Side chains at the interface of a nanobody and a HEPN domain-containing protein

The starting design was a nanobody modelled against a mostly helical surface of a HEPN domain-containing protein from Bacteroidota, with all three CDR loops in contact.

Target sequence: MKERAYAFFNEAIKKVNEANEELCRPEEDVVTYSVCKNAQFAIENYLKGFLLNNGKDPSNFNTIDSLYKECKAINAKFKDIDLSDFSCKSHQIDSRYCNEVTKVSNCFDIADNLDTFFRREKIIS

Starting nanobody: QLQLVESGGGLVQAGGSMRLSCAASRNIFVFEVGWHRQAPGKQRELVAKIRLKRTDYADSVKGRFTISRDNTKNTVYLQMNSLKVEDTAVYYCAADNSRRGEEYWGQGTQVTVSS

A model of the two together, with the target as the first chain:
Amino acid sequence: MKERAYAFFNEAIKKVNEANEELCRPEEDVVTYSVCKNAQFAIENYLKGFLLNNGKDPSNFNTIDSLYKECKAINAKFKDIDLSDFSCKSHQIDSRYCNEVTKVSNCFDIADNLDTFFRREKIIS
Amino acid sequence: QLQLVESGGGLVQAGGSMRLSCAASRNIFVFEVGWHRQAPGKQRELVAKIRLKRTDYADSVKGRFTISRDNTKNTVYLQMNSLKVEDTAVYYCAADNSRRGEEYWGQGTQVTVSS
């Protein structure tokens, strides 16, 4: 069992749940920056957990794009989680991408799709 | 809490079209919202569901029904085309947030398709 990989997964699950809670608030009350930050953190940690679970050192990959490319190289089913064209691609929160509920909702959707995919593939329970 | 109100049902001839609306009392964009139907003497079945950009349909309605949503109105729509007599049922709107263990249902709207 890869206990360190599960530390990444548990943190990702925590952050996707926090983003979900924020998005459940009335739209005018949603702190879009918080959703954006939590979703990006969740995506990053899901991908890092997957790499570690497959014997790869995630510290060698510093962007979501680089993490995703390596995950897809290991398991081609990652093509079903399309990260192209979404606005949350970096470690740094760009306020231009994180100021609209629709944009941050797309980031959450990617994190949620990863969680669903990992559960379907029995990577997490 | 979340309240859901369905509208748009009624009587329609086979081959016709009808649009159902499900109006929510607050934003619903993180909810999975679905239309379910229950015909007399049958179990309730999922017809279509939508979450953010993702949609899914029962095989019996694929190509004829389209689910969509308007986040500015907190409303989910079911466009029903090429209606058949077997589409006759009470249609229910349901919203689910499994991460919070929350499920909400509307009271339903009758759709009757006559031959």

All structures and effects on binding here were computed, not measured. Numbering runs sequentially along each chain.

In CDR1, R26 and N27 hydrogen-bonded to the target backbone, while F29 and V30 lay against target L23, V101 and F108. In CDR2, R51, L52 and R54 met target D109 and D112. In CDR3, R99 formed salt bridges with target D112 and D115, and R100 with target E21. Each trial modified the best design so far, called the parent sequence.

Trial 1 combined F29I and L52F. F29 had touched target V101, and L52 target D109. Next to the parent sequence, the variant was predicted to bind better, and both substitutions were kept. I29 made only glancing contacts and R26 lost its hydrogen bond, but F52 spread across target S105, F108 and D109. That broader packing may explain the gain.

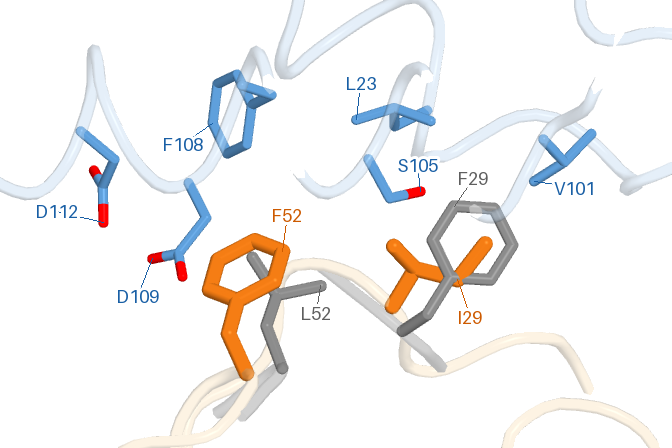
L52F and F29I, old side chains gray and new ones orange, with target V101, S105, F108 and D109 in blue. Only one of the repeated predictions is pictured each time, with dashes for its possible hydrogen bonds; the text counts only contacts that most of the models share.

Trial 2 made I28V, V30L and F52L. I28 had no steady contact, binder V30 touched target N20, L23 and F108, and F52 covered target S105, F108 and D109. The binder bearing them fell far below the parent sequence in predicted binding. No reliable pose emerged, so contacts could not explain the loss.

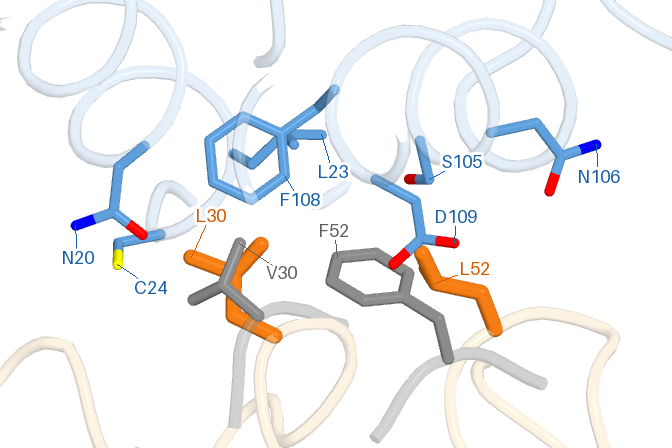
V30L and F52L near target N20, L23, F108 and D109.

Trial 3 paired N27Y with F52S. N27 had hydrogen-bonded to the backbone of target L23 and R25, while F52 lay beside target F108. The prediction was enhanced binding, and this became the parent sequence. In a shifted pose, Y27 rested on target L23, E27, V30 and V101, and S52 hydrogen-bonded to target D109 and N113. Covering a largely nonpolar patch with a ring plausibly helped, though neither substitution was tested alone.

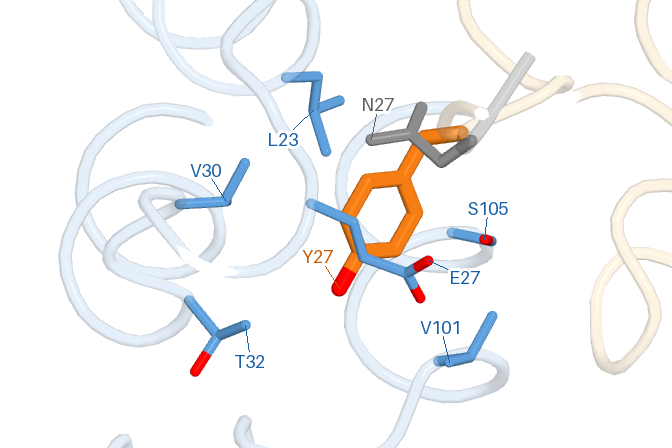
N27Y near target L23, E27, V30 and V101, with the old binder laid onto the new pose.

Trial 4 made Y27N and R51Y, replacing the ring on that patch and the arginine paired with target D112. Compared with the parent sequence, the variant was expected to bind far worse. It could not be placed with confidence, leaving the cause open.

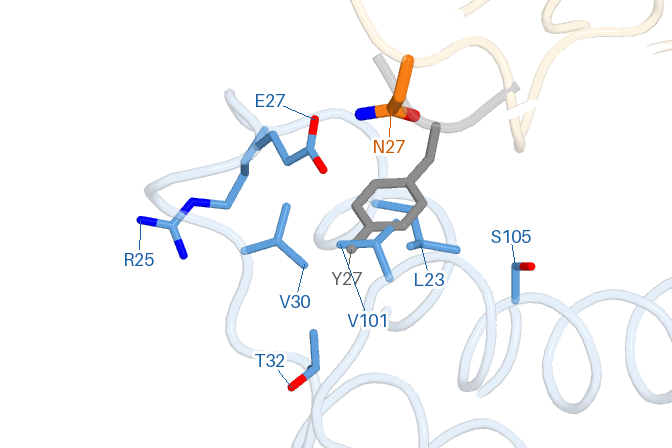
Y27N near target L23, E27, V30 and V101.

Trial 5 made R54G, R99N and R100N. R54 had hydrogen-bonded to target N113, and the CDR3 arginines had paired with target D112, D115 and E21. This binder underperformed the parent sequence in the prediction. It sat differently, with G54 free, N99 against target T102 and N100 grazing target N106 and D109. The arginines had probably helped orient it on the acidic surface.

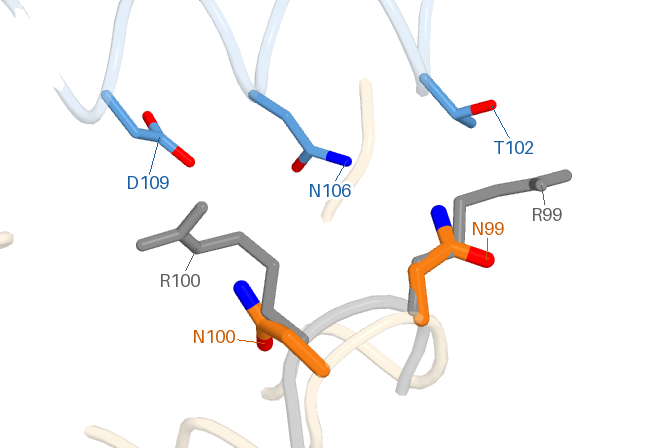
R99N and R100N near target T102, N106 and D109, with the old binder laid onto the new pose.

Trial 6 combined R51Y and S52L. R51 had paired with target D112, and S52 had bonded to target D109 and N113. Predicted binding was about unchanged, and the parent sequence stayed. Y51 lay against target D112 and hydrogen-bonded to it, L52 met target F108, D109 and D112, and binder R54 gained a salt bridge to target D112. The new contacts apparently balanced those lost.

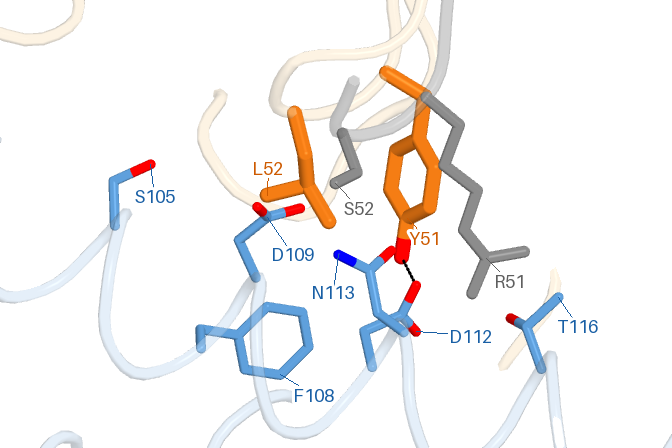
S52L and R51Y near target F108, D109, D112 and N113.

Trial 7 made Y27N and K53R. Y27 had covered the nonpolar patch, and K53 had paired with target D82 and D85. Beside the parent sequence, the variant was predicted to bind worse. R53 kept both salt bridges, whereas N27 only brushed target L23 and E27, making the missing ring the likelier cause.

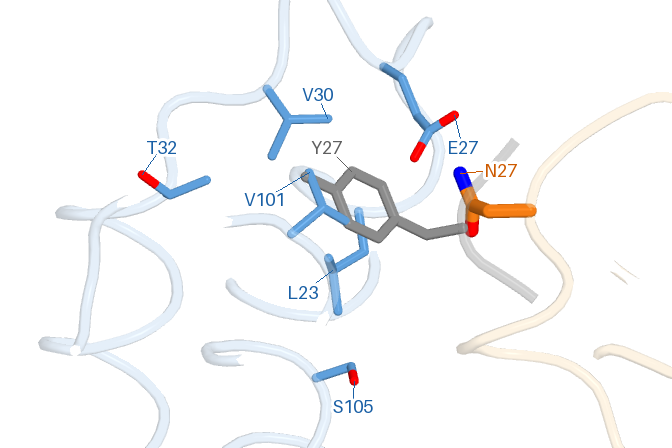
Y27N beside target L23, E27, V30 and V101.

Trial 8 paired Y27F, on the same patch, with R51S, at a partner of target D112. The resulting binder greatly underperformed the parent sequence in computed binding. F27 preserved the ring's contacts, but S51 made no lasting contact, and S52 lost its bond to target N113. Shortening residue 51 probably mattered more, even though binder K53 now reached target D112.

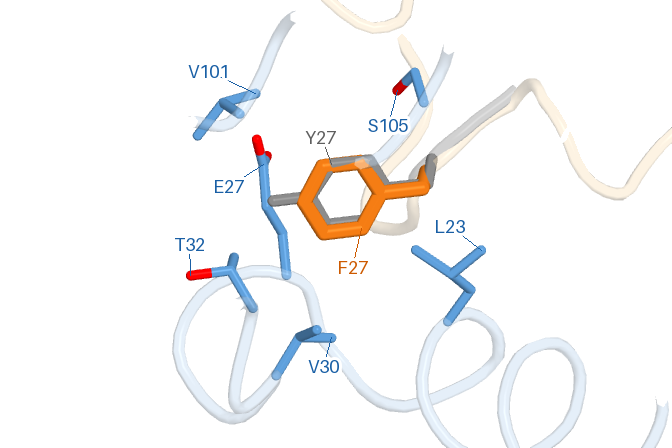
Y27F near target L23, E27, V30 and V101.

Trial 9 made Y27A and S52R, changing the ring by target V101 and the serine bonded to target D109 and N113. The prediction was sharply reduced binding, with no dependable pose. Alanine may have left the patch bare, or arginine may have crowded the helix.

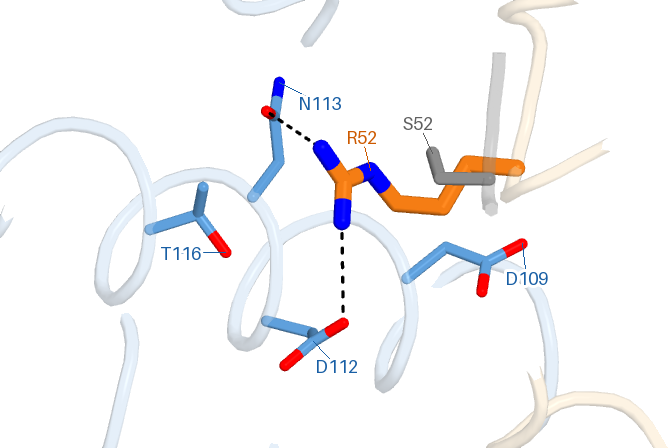
S52R near target D109, D112 and N113.

Trial 10 combined Y27V, I29L and R99G. Y27 had covered its patch, I29 had touched target S105, F108 and D109, and R99 had spanned target V16, N17, N20, D112 and D115. Relative to the parent sequence, modelled binding was far worse. No trustworthy pose was found, though losing two broadly connected side chains, Y27 and R99, was a plausible cause.

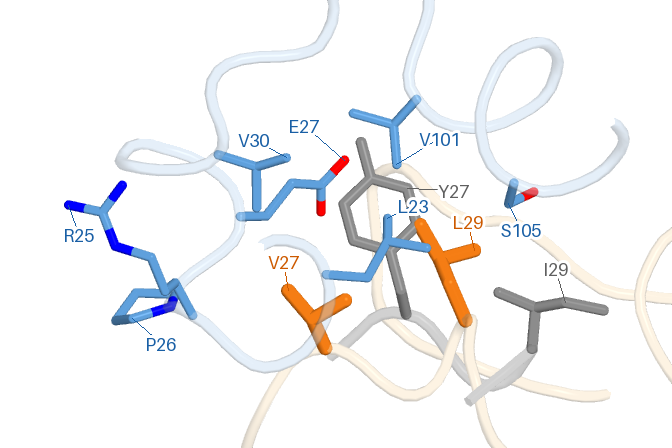
Y27V and I29L near target L23, V30, V101 and S105.

Trial 11 made R51N and R100Y, at the arginines paired with target D112 and E21 respectively. The binder carrying both was predicted to trail the parent sequence by a wide margin. Its placement was uncertain, but less positive charge would be expected to suit this acidic site poorly.

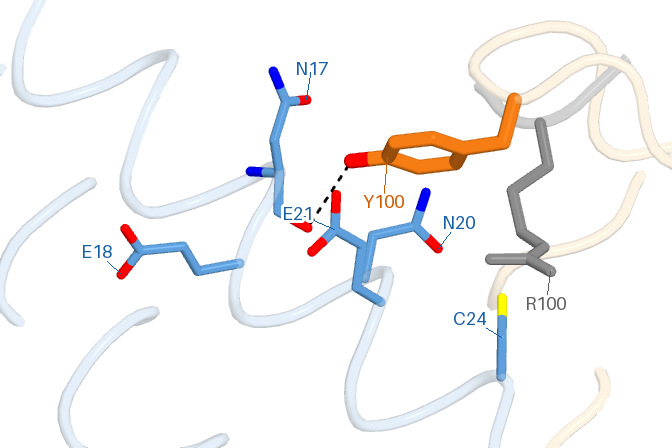
R100Y near target N20, E21 and C24.

Trial 12 made R26K, V30M and R100W. R26 had contacted target C24, R25 and P26, binder V30 had met target N20, L23 and F108, and R100 had met target E21 and C24. The computed effect was reduced binding. K26 kept only the backbone bond, M30 traded target N20 for C24, and W100 lay on target N20 and E21 without a salt bridge. Any of these could have contributed.

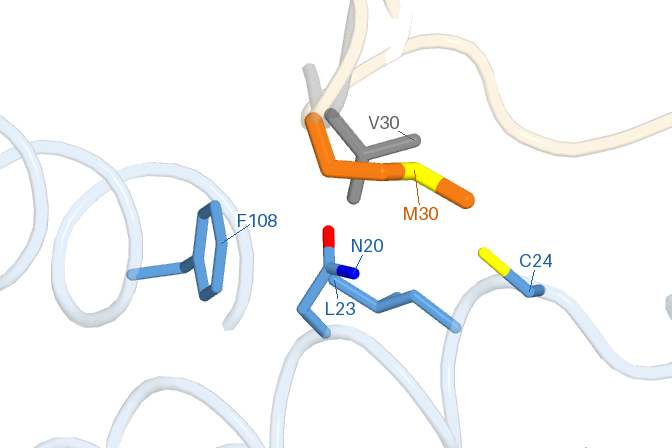
V30M near target N20, L23, C24 and F108.

Trial 13 paired R26E with R51N. R26 had lain along target C24 to P26, and R51 had paired with target D112. Against the parent sequence, the variant was predicted to bind far worse, and no clear pose resulted. Both substitutions made the binder more negative, which probably disfavored the acidic surface.

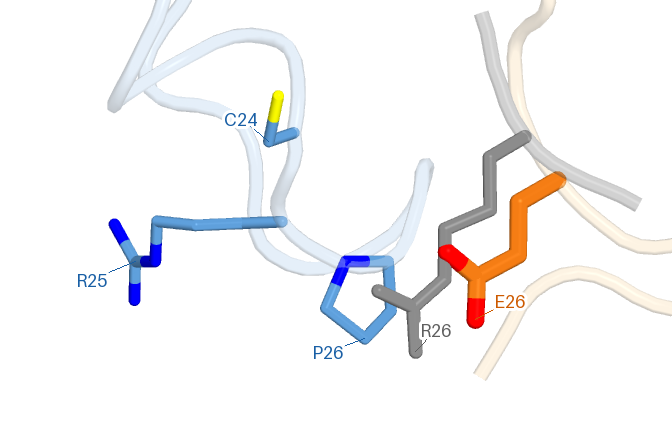
R26E near target C24, R25 and P26.

Trial 14 combined R26F, S52N and R100K. R26 had bonded to the backbone of target C24, S52 to target D109 and N113, and R100 to target E21. This binder fell short of the parent sequence in predicted binding. F26 and N52 only skimmed the target, and K100 kept its packing but lacked the salt bridge. New contacts from binder L2 and S25 apparently did not make up for those lost bonds.

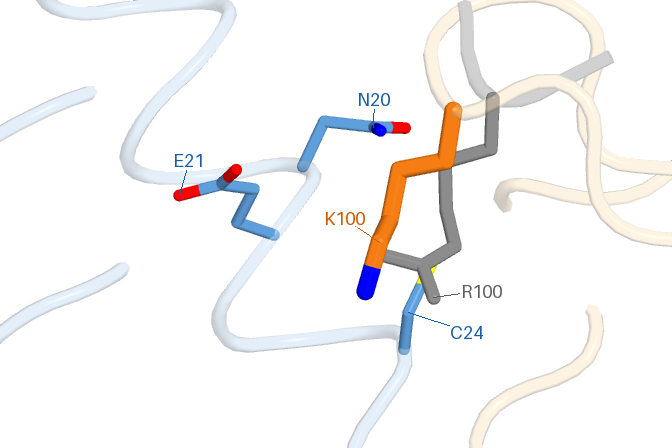
R100K near target N20, E21 and C24.

Trial 15 made V30L and D56F. Binder V30 had sat against target N20, L23 and F108, while D56 had no stable contact. The prediction was much weaker binding. L30 exchanged target F108 for C24, F56 stayed unengaged, and S52 lost its bond to target D109. Every variant enlarging residue 30 had fared worse, suggesting a tight space, although none changed it alone.

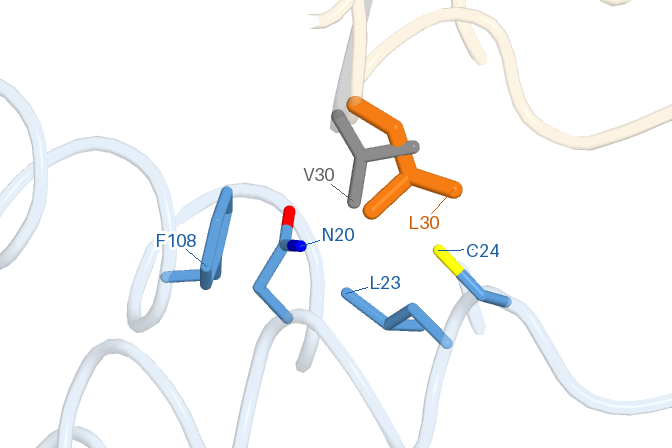
V30L near target N20, L23, C24 and F108.

Trial 16 combined F31W, R51Y and S52F. F31 had no steady contact, R51 paired with target D112, and S52 bonded to target D109 and N113. Next to the parent sequence, the variant was predicted to bind far better, and all three were kept. W31 reached target C24, Y51 packed against and hydrogen-bonded to target D112, and F52 covered target S105, F108 and D109. Binder R54 regained its salt bridge to target D109. Added aromatic packing likely helped, though no single substitution could be credited.

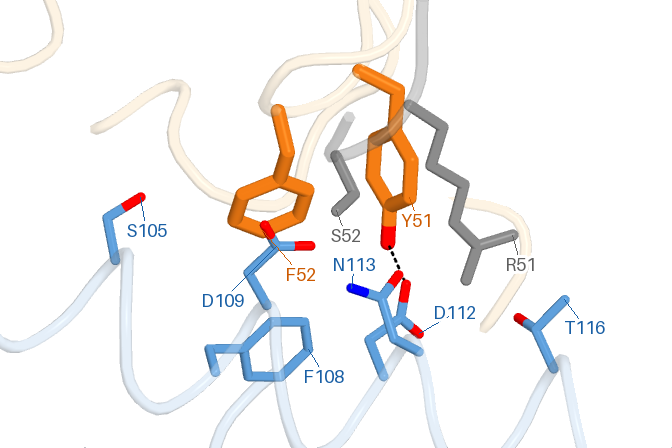
S52F and R51Y near target S105, F108, D109 and D112.

This design ranked best overall, with predicted binding far better than the start. It carried N27Y, F29I, F31W, R51Y and L52F.

Final nanobody: QLQLVESGGGLVQAGGSMRLSCAASRYIIVWEVGWHRQAPGKQRELVAKIYFKRTDYADSVKGRFTISRDNTKNTVYLQMNSLKVEDTAVYYCAADNSRRGEEYWGQGTQVTVSS

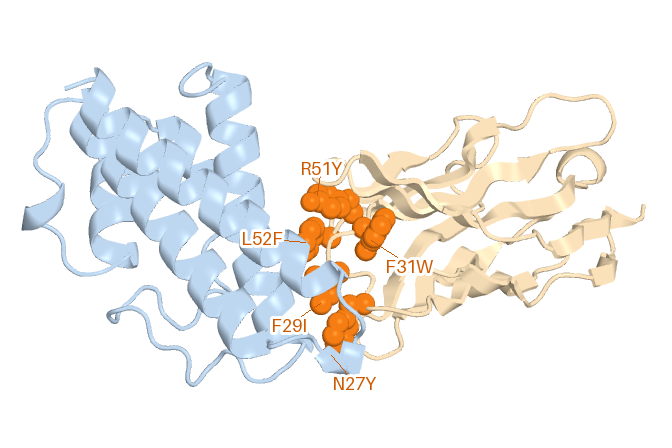
The final complex, target pale blue and binder pale orange, with side chains that differ from the start as orange spheres.

The predictions favored aromatic packing supported by positive charge. In CDR1, that meant a ring at binder position 27 against target V30 and V101, a compact valine at 30, and, in the best design, isoleucine at 29 and tryptophan at 31. Position 51 suited arginine or tyrosine, both able to reach and bond to target D112. Position 52 accepted serine or leucine in some combinations, but held phenylalanine in the best. The predictions also favored keeping R26 by the target backbone and K53, R54, R99 and R100 opposite acidic residues. With the caution that substitutions were always tested in groups, they argued against removing the ring at 27, enlarging 30, shortening 51 or stripping positive charge from CDR3.